Student: The target is an archaeal DNA-binding protein: MTAAQDDELTRLRQQRLVEMREQMENQAISQMQEEEQAAAELQNKSNLAMAMKTVLSSEARERLARLELSRPELAEQVRQQLADLDKEGRISIPVSDLSLKKILAGLEEKKHNSSIRRI

The starting binder is this nanobody, numbered sequentially along its chain: DVQLVESGGGVVQPGGSLRLSCVASGYTVVLLDMGWYRQAPGKEREKVAHINLFDTTKYADSAKGRFTISRDESKNTVYLQMNSLRPEDTAAYYCRAETFFKRPDYWGQGTLVTVSS

This is the structural model for those sequences.
């Protein structure tokens, strides 16, 4: 090996060490971010459940709990949007069971139409 | 897709009244956040009235006491009742809708209102 090739190998080795350190650091950051996200999701779910006690009538909460058994993602989205609307002062609370039933019926209808519109 | 069609515009004398209609298709108006906007020649489009899916209404200061927004589920229509019209109310009036999850925005093509003697 020539002196120029030895210098190049030394440079490549140092560059590789820096890349490995950055990769390890990025993995640790990614793991921390995943744990923080999971904790935030659990806290948000708890906060939404507390908010629904004032935003929804008891019958409406039971209806949304029944929806969660079959459609948990939709139930969570509805809870989040109701909480957002309440924070904005854009709804009259408590939301009655009849009002929630209408909202959910319209969302199921929109979901069917959305599937048809993807032609 | 939600489609919005406005009607009811026209020429009216100052102090007169008009009722604008916005007929929605592809979605029920009781699940839409609905608003009326207007744009006078050479001016920016401005919000006039709004009704959310829980029937809470809000009005621009220029419209309070004169305009009333309402909804008719059976006709899938939102109305803007405009009373005590003034020349400065002359504009193209547009209907806007948002769904429960606020996506996407829908606009009508507009209806012209002219208030002149």
């Amino acid at each position: 090996m020539t002196a120029a090739q030895d210098d190049e190998l030394t440079r490549l080795r140092q560059q590789r060490l820096v890349e490995m350190r950055e990769q390890m650091e990025n993995q640790a950051i990614s793991q921390m971010q995943e744990e923080e996200q999971a904790a935030a999701e659990l806290q948000n779910k708890s906060n939404l459940a507390m908010a629904m006690k004032t935003v929804l009538s008891s019958e409406a909460r039971e209806r949304l709990a029944r929806l969660e058994l079959s459609r948990p993602e939709l139930a969570e989205q509805v809870r989040q949007q109701l909480a957002d609307l309440d924070k904005e002062g854009r709804i009259s609370i408590p939301v009655s069971d009849l009002s929630l039933k209408k909202i959910l019926a319209g969302l199921e209808e929109k979901k069917h139409n959305s599937s048809i519109r993807r032609i | 897709d939600v489609q919005l069609v406005e009607s009811g515009g026209g020429v009216v004398q100052p102090g007169g009244s008009l009722r604008l209609s916005c007929v929605a298709s592809g979605y029920t108006v009781v699940l839409l956040d609905m608003g009326w906007y207007r744009q006078a020649p050479g001016k920016e489009r401005e919000k006039v009235a709004h009704i959310n899916l829980f029937d809470t209404t809000k009005y621009a200061d220029s419209a309070k006491g004169r305009f009333t927004i309402s909804r008719d589920e059976s006709k899938n229509t939102v109305y803007l009742q405009m009373n005590s019209l003034r020349p400065e109310d002359t504009a193209a009036y547009y209907c806007r809708a948002e769904t429960f999850f606020k996506r996407p925005d829908y606009w009508g093509q507009g209806t012209l209102v002219t208030v002149s003697s």

Tutor: Every structure here, and every gain, loss or lack of change, is estimated by computation rather than measured.

Student: What does Phe100→Tyr do in the binder's CDR3?

Tutor: It is expected to hurt. The mutation adds a hydroxyl to the ring, but neither design can be placed reliably on the target, so contacts cannot explain why.

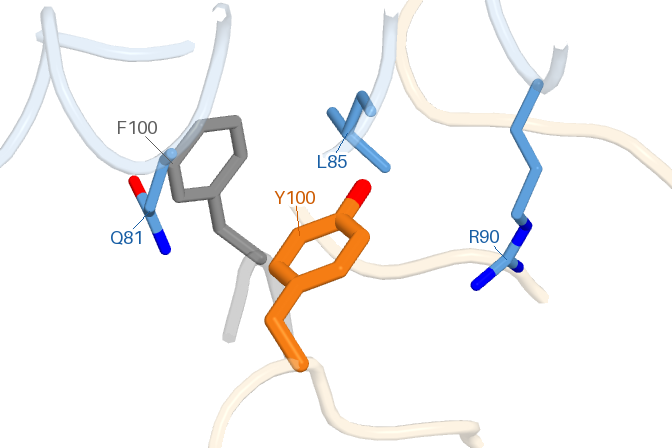
Phe100→Tyr with target Gln81, Leu85 and Arg90; close-ups show the old side chain in gray, the new in orange and target residues in blue. The close-ups each come from a single predicted structure, whose polar contacts are dashed; a bond that most other predictions lack is treated as absent in the text.

Student: What about Phe54→Leu in CDR2, with Thr99→Ile, Phe100→Leu and Asp105→Ala in CDR3?

Tutor: This variant is predicted to bind more weakly than the start. It loses two aromatic rings, a hydroxyl and a negative charge, but its placement is too uncertain to suggest which matters.

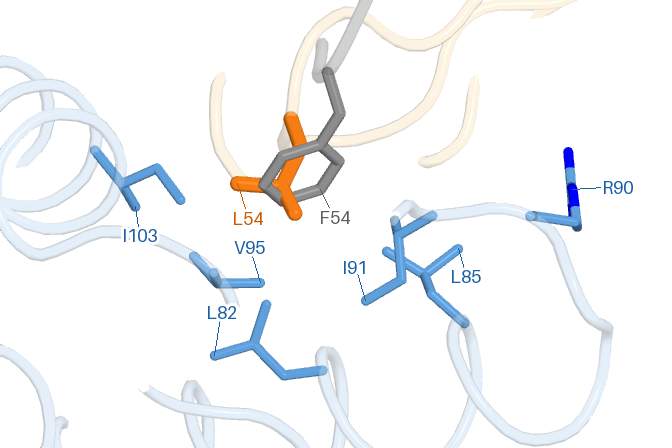
Phe54→Leu, with target residues including Ile91, Val95 and Ile103.

Student: And Leu31→Phe in CDR1, Phe54→His in CDR2 and Lys102→Tyr in CDR3?

Tutor: Together they are predicted to be damaging. Two loops gain rings and position 54 becomes more polar, with no dependable binding arrangement emerging.

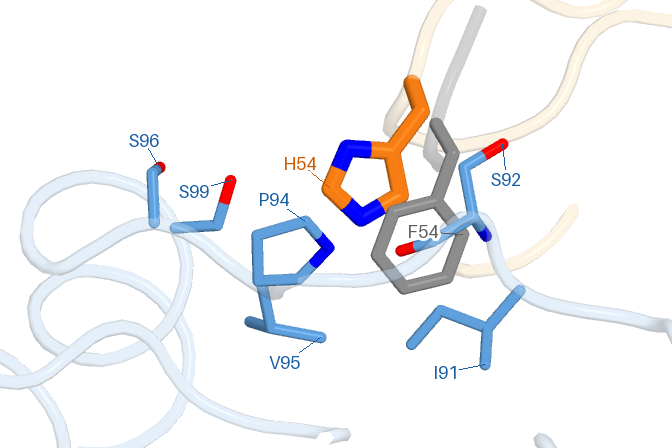
Phe54→His, with target residues including Ile91, Ser92 and Val95.

Student: Suppose the binder gets only Lys102→Ser?

Tutor: That is predicted to be tolerated. The long, positive side chain seems dispensable here, though the contacts remain unknown. The start stays the running best.

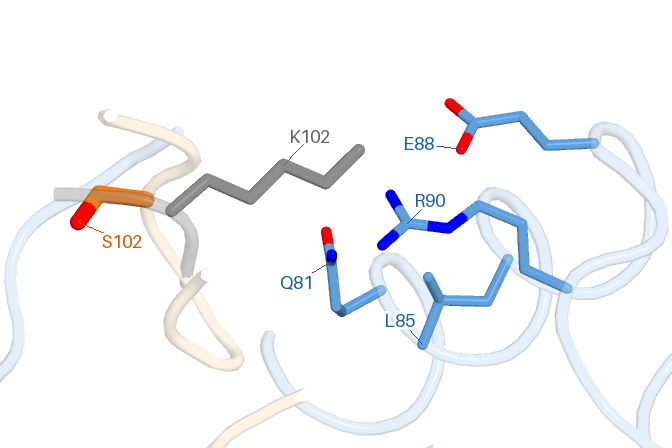
The binder's Lys102→Ser, with target Gln81, Leu85, Glu88 and Arg90.

Student: How do Phe54→Tyr, Phe100→His and Tyr106→Gly fare?

Tutor: The variant is less likely to bind, by the model. Two rings become more polar and glycine may loosen CDR3, but without a trustworthy complex, either explanation is speculation.

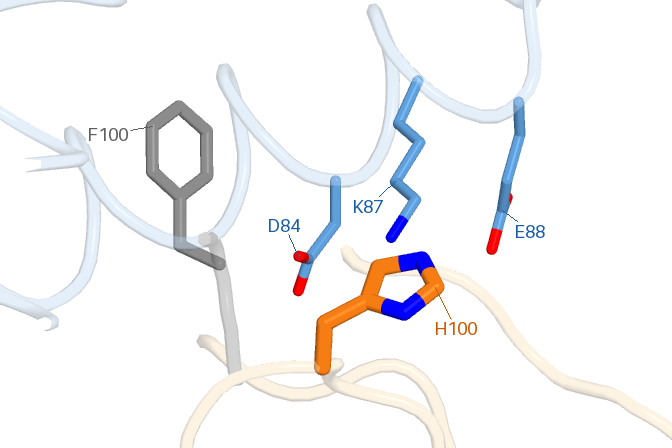
Phe100→His, with target Asp84, Lys87 and Glu88.

Student: What of Tyr27→His in CDR1, with Asn52→Asp and Phe54→Trp in CDR2?

Tutor: They are expected to hurt, so the start is retained. CDR2 gains charge and bulk, but where it meets the target is still unresolved.

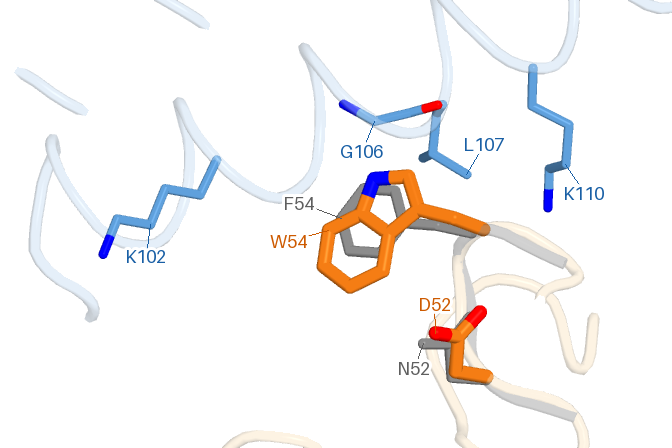
Phe54→Trp and Asn52→Asp, with target Lys102, Gly106, Leu107 and Lys110.

Student: What happens with Phe101→Leu in CDR3?

Tutor: It is predicted to be advantageous, and this variant becomes the running best. The previously uncertain complex now takes a definite shape, with Leu101 resting against the target's helical residues Gln77 and Leu107. Leucine keeps the hydrophobic character and may fit there more easily than a broad, rigid ring.

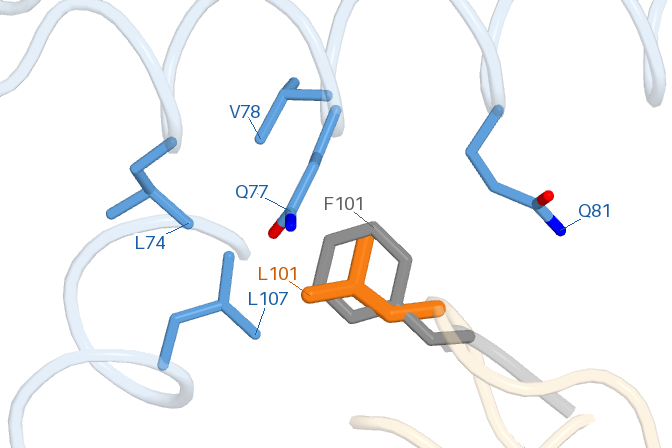
Phe101→Leu, with target residues including Gln77, Gln81 and Leu107.

Student: From there, what do Tyr27→Leu and Asp33→Glu do in CDR1?

Tutor: The variant is predicted to bind more tightly, and both mutations carry forward. Tyr27 lies against target Lys110, whereas Leu27 has no lasting contact. Both acids at 33 form a salt bridge with target Arg90. Glutamate's longer reach may suit that bridge, but neither mutation is tested alone.

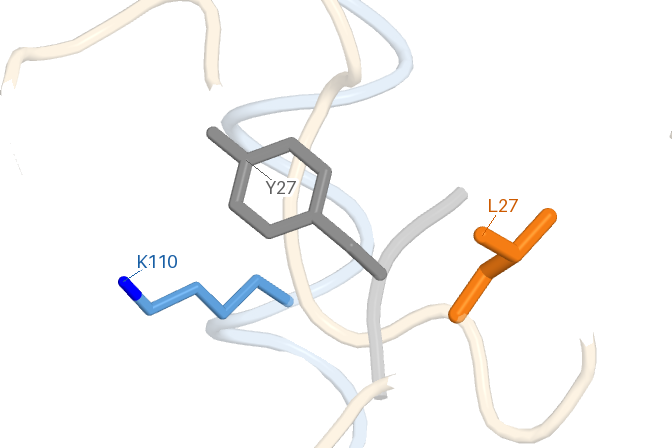
Tyr27→Leu, with target Lys110.

Student: How about Val30→Tyr, Leu53→Met and Leu101→Ser, one in each CDR?

Tutor: That combination is predicted to be severely damaging. Position 30 trades target Gly106 and Leu107 for Lys102, while Met53 keeps target Ile103 and adds Ser99. The small, polar Ser101 loses leucine's contacts with target Gln77 and Leu107. The binder also shifts, and its Phe54 and Phe100 lose packing. Reduced hydrophobic contact is a plausible cause.

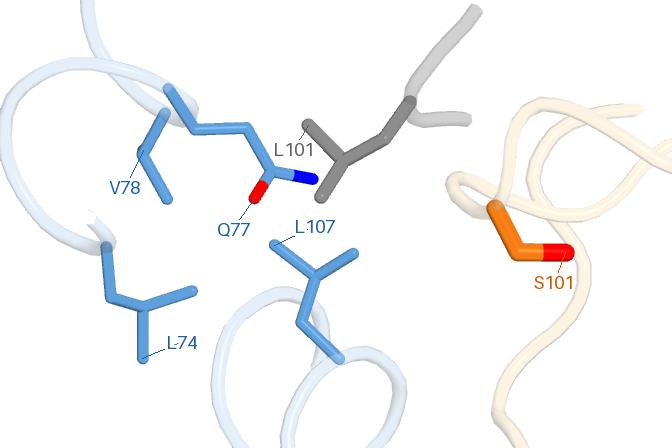
Leu101→Ser, with target Leu74, Gln77, Val78 and Leu107.

Student: And Phe54→Ile in CDR2, with Pro104→Thr and Asp105→Ile in CDR3?

Tutor: These are expected to help, and they join the running best. Position 54 keeps target Ile91 and exchanges Ile103 for Ser92. Positions 104 and 105 make no persistent contact before or after, yet binder Arg103 and the Leu101 backbone gain hydrogen bonds to target Gln81. Perhaps CDR3 settles better, although binder Arg96 now approaches the similarly positive target Arg90. The credit cannot be divided.

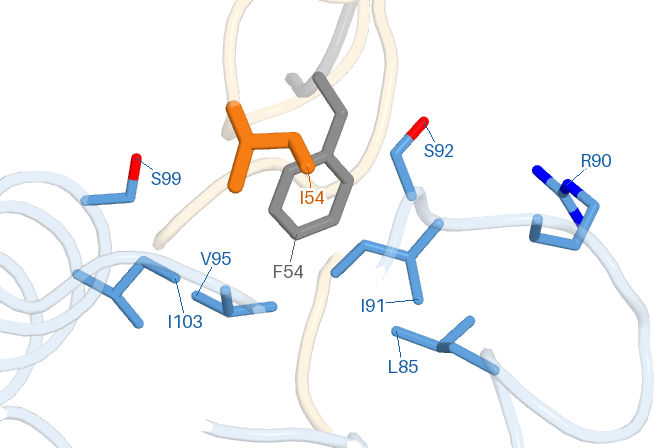
Phe54→Ile, with target residues including Ile91, Ser92 and Ile103.

Student: What does Thr28→Tyr do in CDR1?

Tutor: Predicted binding is essentially unchanged, and the running best keeps threonine. Thr28 touches target Ser114, while the larger tyrosine meets target Lys110 instead, apparently an even trade.

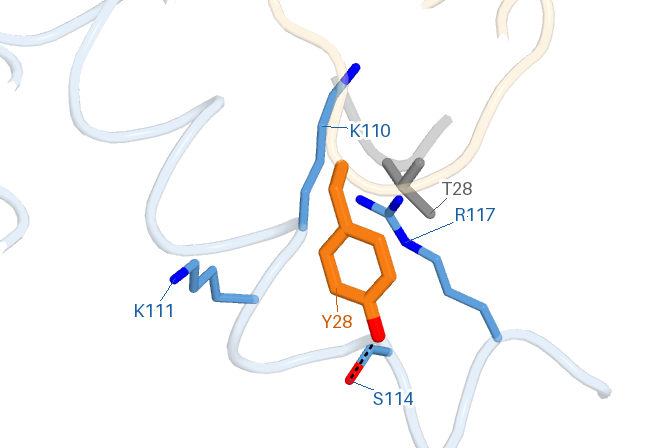
Thr28→Tyr, with target Lys110, Lys111, Ser114 and Arg117.

Student: What about Leu27→Val, Thr28→Trp and Leu32→Met in CDR1, plus Leu101→Ile?

Tutor: The variant is predicted to bind much more weakly. Val27 newly grazes target Arg117, Trp28 loses target Ser114, and Met32 keeps target Leu85 while adding Arg90. Ile101 retains target Gln77 and the backbone bond to Gln81 but loses Leu107, and binder Arg103 loses its hydrogen bond to Gln81. Isoleucine branches nearer the backbone than leucine and may fit poorly, though the other mutations could contribute.

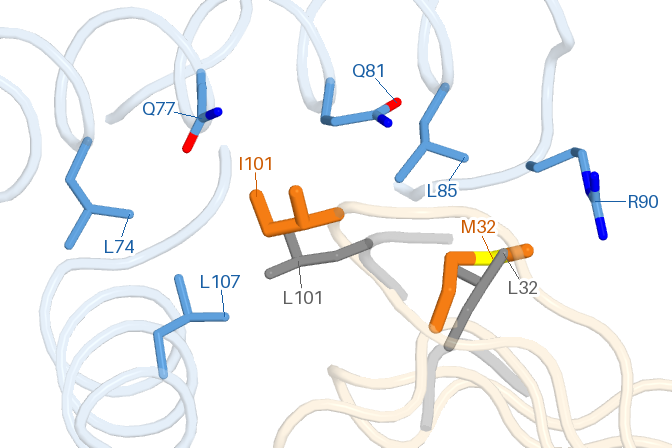
Leu101→Ile and Leu32→Met, with target residues including Gln77, Leu85 and Leu107.

Student: And Arg103→Gln alone, in CDR3?

Tutor: It is expected to hurt badly. Arginine lies against target Gln81, hydrogen-bonds to it and forms a salt bridge with target Glu88. Glutamine keeps only the hydrogen bond. The binder moves: its Leu31 replaces Val30 against target Gly106 and Leu107, and its Leu32 leaves target Leu85. The salt bridge probably anchors the loop, outweighing any repulsion from nearby target Arg90.

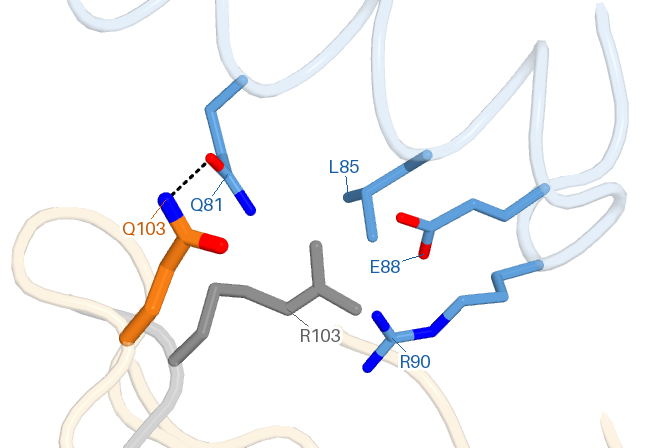
Arg103→Gln, with target Gln81, Leu85, Glu88 and Arg90.

Student: How does the binder fare with Leu27→Glu, Glu33→Asp, Asn52→Phe and Phe100→Ile?

Tutor: By the model, it is far less likely to bind. Glu27 gains a salt bridge to target Lys110, and Asp33 keeps the one to target Arg90. Phe52 leans on Arg90, replacing asparagine's hydrogen bond to its backbone. Phe100 nestles among target Gln81, Leu82, Leu85, Ile103 and Leu107, whereas Ile100 only brushes part of that patch and loses the backbone bond to Gln81. The binder shifts too. Losing the ring may leave this largely hydrophobic site underfilled, but its effect is not isolated.

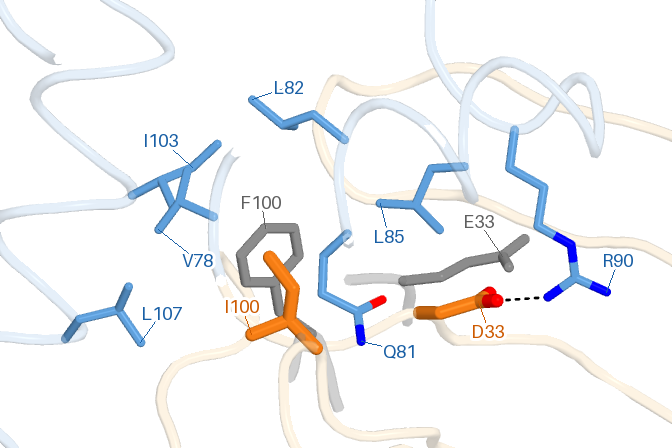
Phe100→Ile and Glu33→Asp, with target residues including Leu82, Leu85, Arg90 and Ile103.

Student: What does Leu32→Ile do in CDR1?

Tutor: It is predicted to be tolerated, with no clear gain, so leucine stays. Both side chains sit against target Leu85, suggesting that this contact accepts either hydrophobic shape.

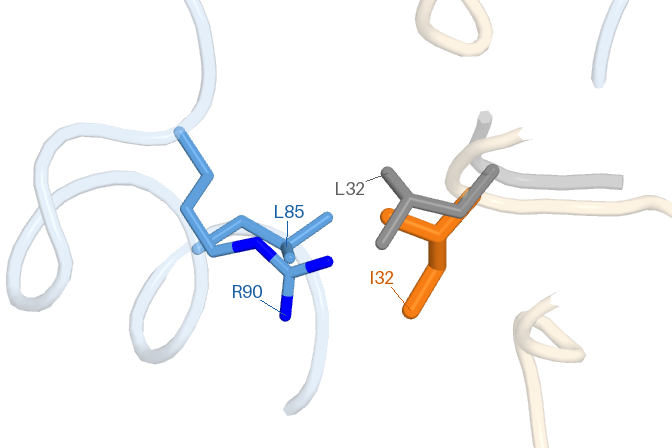
Leu32→Ile, with target Leu85 and Arg90.

Student: And Thr28→Gly and Met34→Ile in CDR1, with Asn52→Asp and Leu53→Val in CDR2?

Tutor: Together they are predicted to be advantageous, giving a new running best. Position 28 gives up target Ser114 and just skims Lys110, while neither residue at 34 makes stable contact. Asp52 loses the hydrogen bond to target Arg90's backbone and only grazes that residue. Val53, like leucine, meets target Ile103. These contacts do not explain the gain.

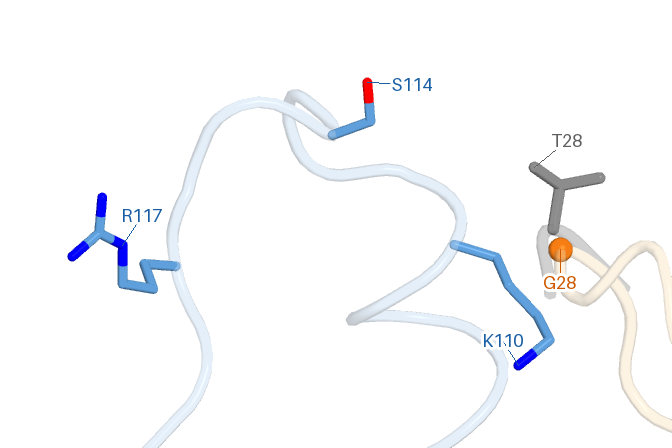
Thr28→Gly, with target Lys110, Ser114 and Arg117.

Student: Which design is best overall?

Tutor: That variant, which is predicted to bind far more tightly than the start and has a confidently modelled interface. It carries Tyr27→Leu, Thr28→Gly, Asp33→Glu, Met34→Ile, Asn52→Asp, Leu53→Val, Phe54→Ile, Phe101→Leu, Pro104→Thr and Asp105→Ile.

Its sequence is: DVQLVESGGGVVQPGGSLRLSCVASGLGVVLLEIGWYRQAPGKEREKVAHIDVIDTTKYADSAKGRFTISRDESKNTVYLQMNSLRPEDTAAYYCRAETFLKRTIYWGQGTLVTVSS

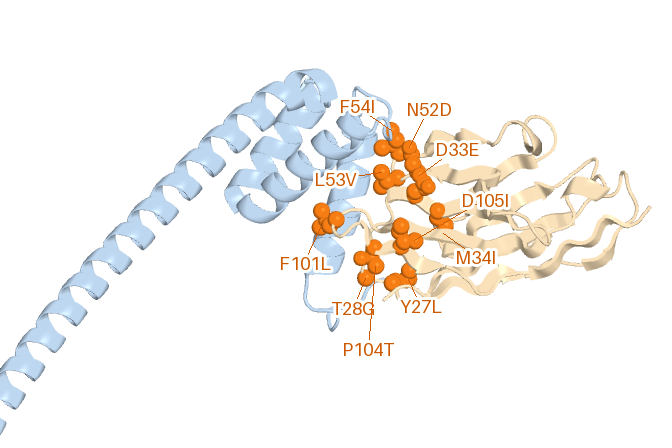
The whole final complex, with the target pale blue, the binder pale orange and side chains that differ from the start as orange spheres.

Student: So what does this target want from a binder?

Tutor: The predictions favor a CDR3 with Phe100 filling the hydrophobic patch on the target's helices, Leu101 against target Gln77 and Leu107, and a positive Arg103 reaching target Glu88. All three also hydrogen-bond to target Gln81. Single mutations support Leu101 and Arg103 most directly.

Around them, the favored binder has aliphatic side chains at 30, 32, 53 and 54, meeting target Leu107, Leu85, Ile103 and Ile91 respectively, with leucine or isoleucine acceptable at 32. Its acids face positive charges: binder Glu33 and Glu98 pair with target Arg90, and binder Asp55 and framework Glu73 with target Lys102, though no variant removes those charges.

The predictions argue against neutralizing binder position 103 and, less directly, against replacing Phe100 or putting serine or isoleucine at 101. New contacts at the edge do not appear to compensate for disturbing that core.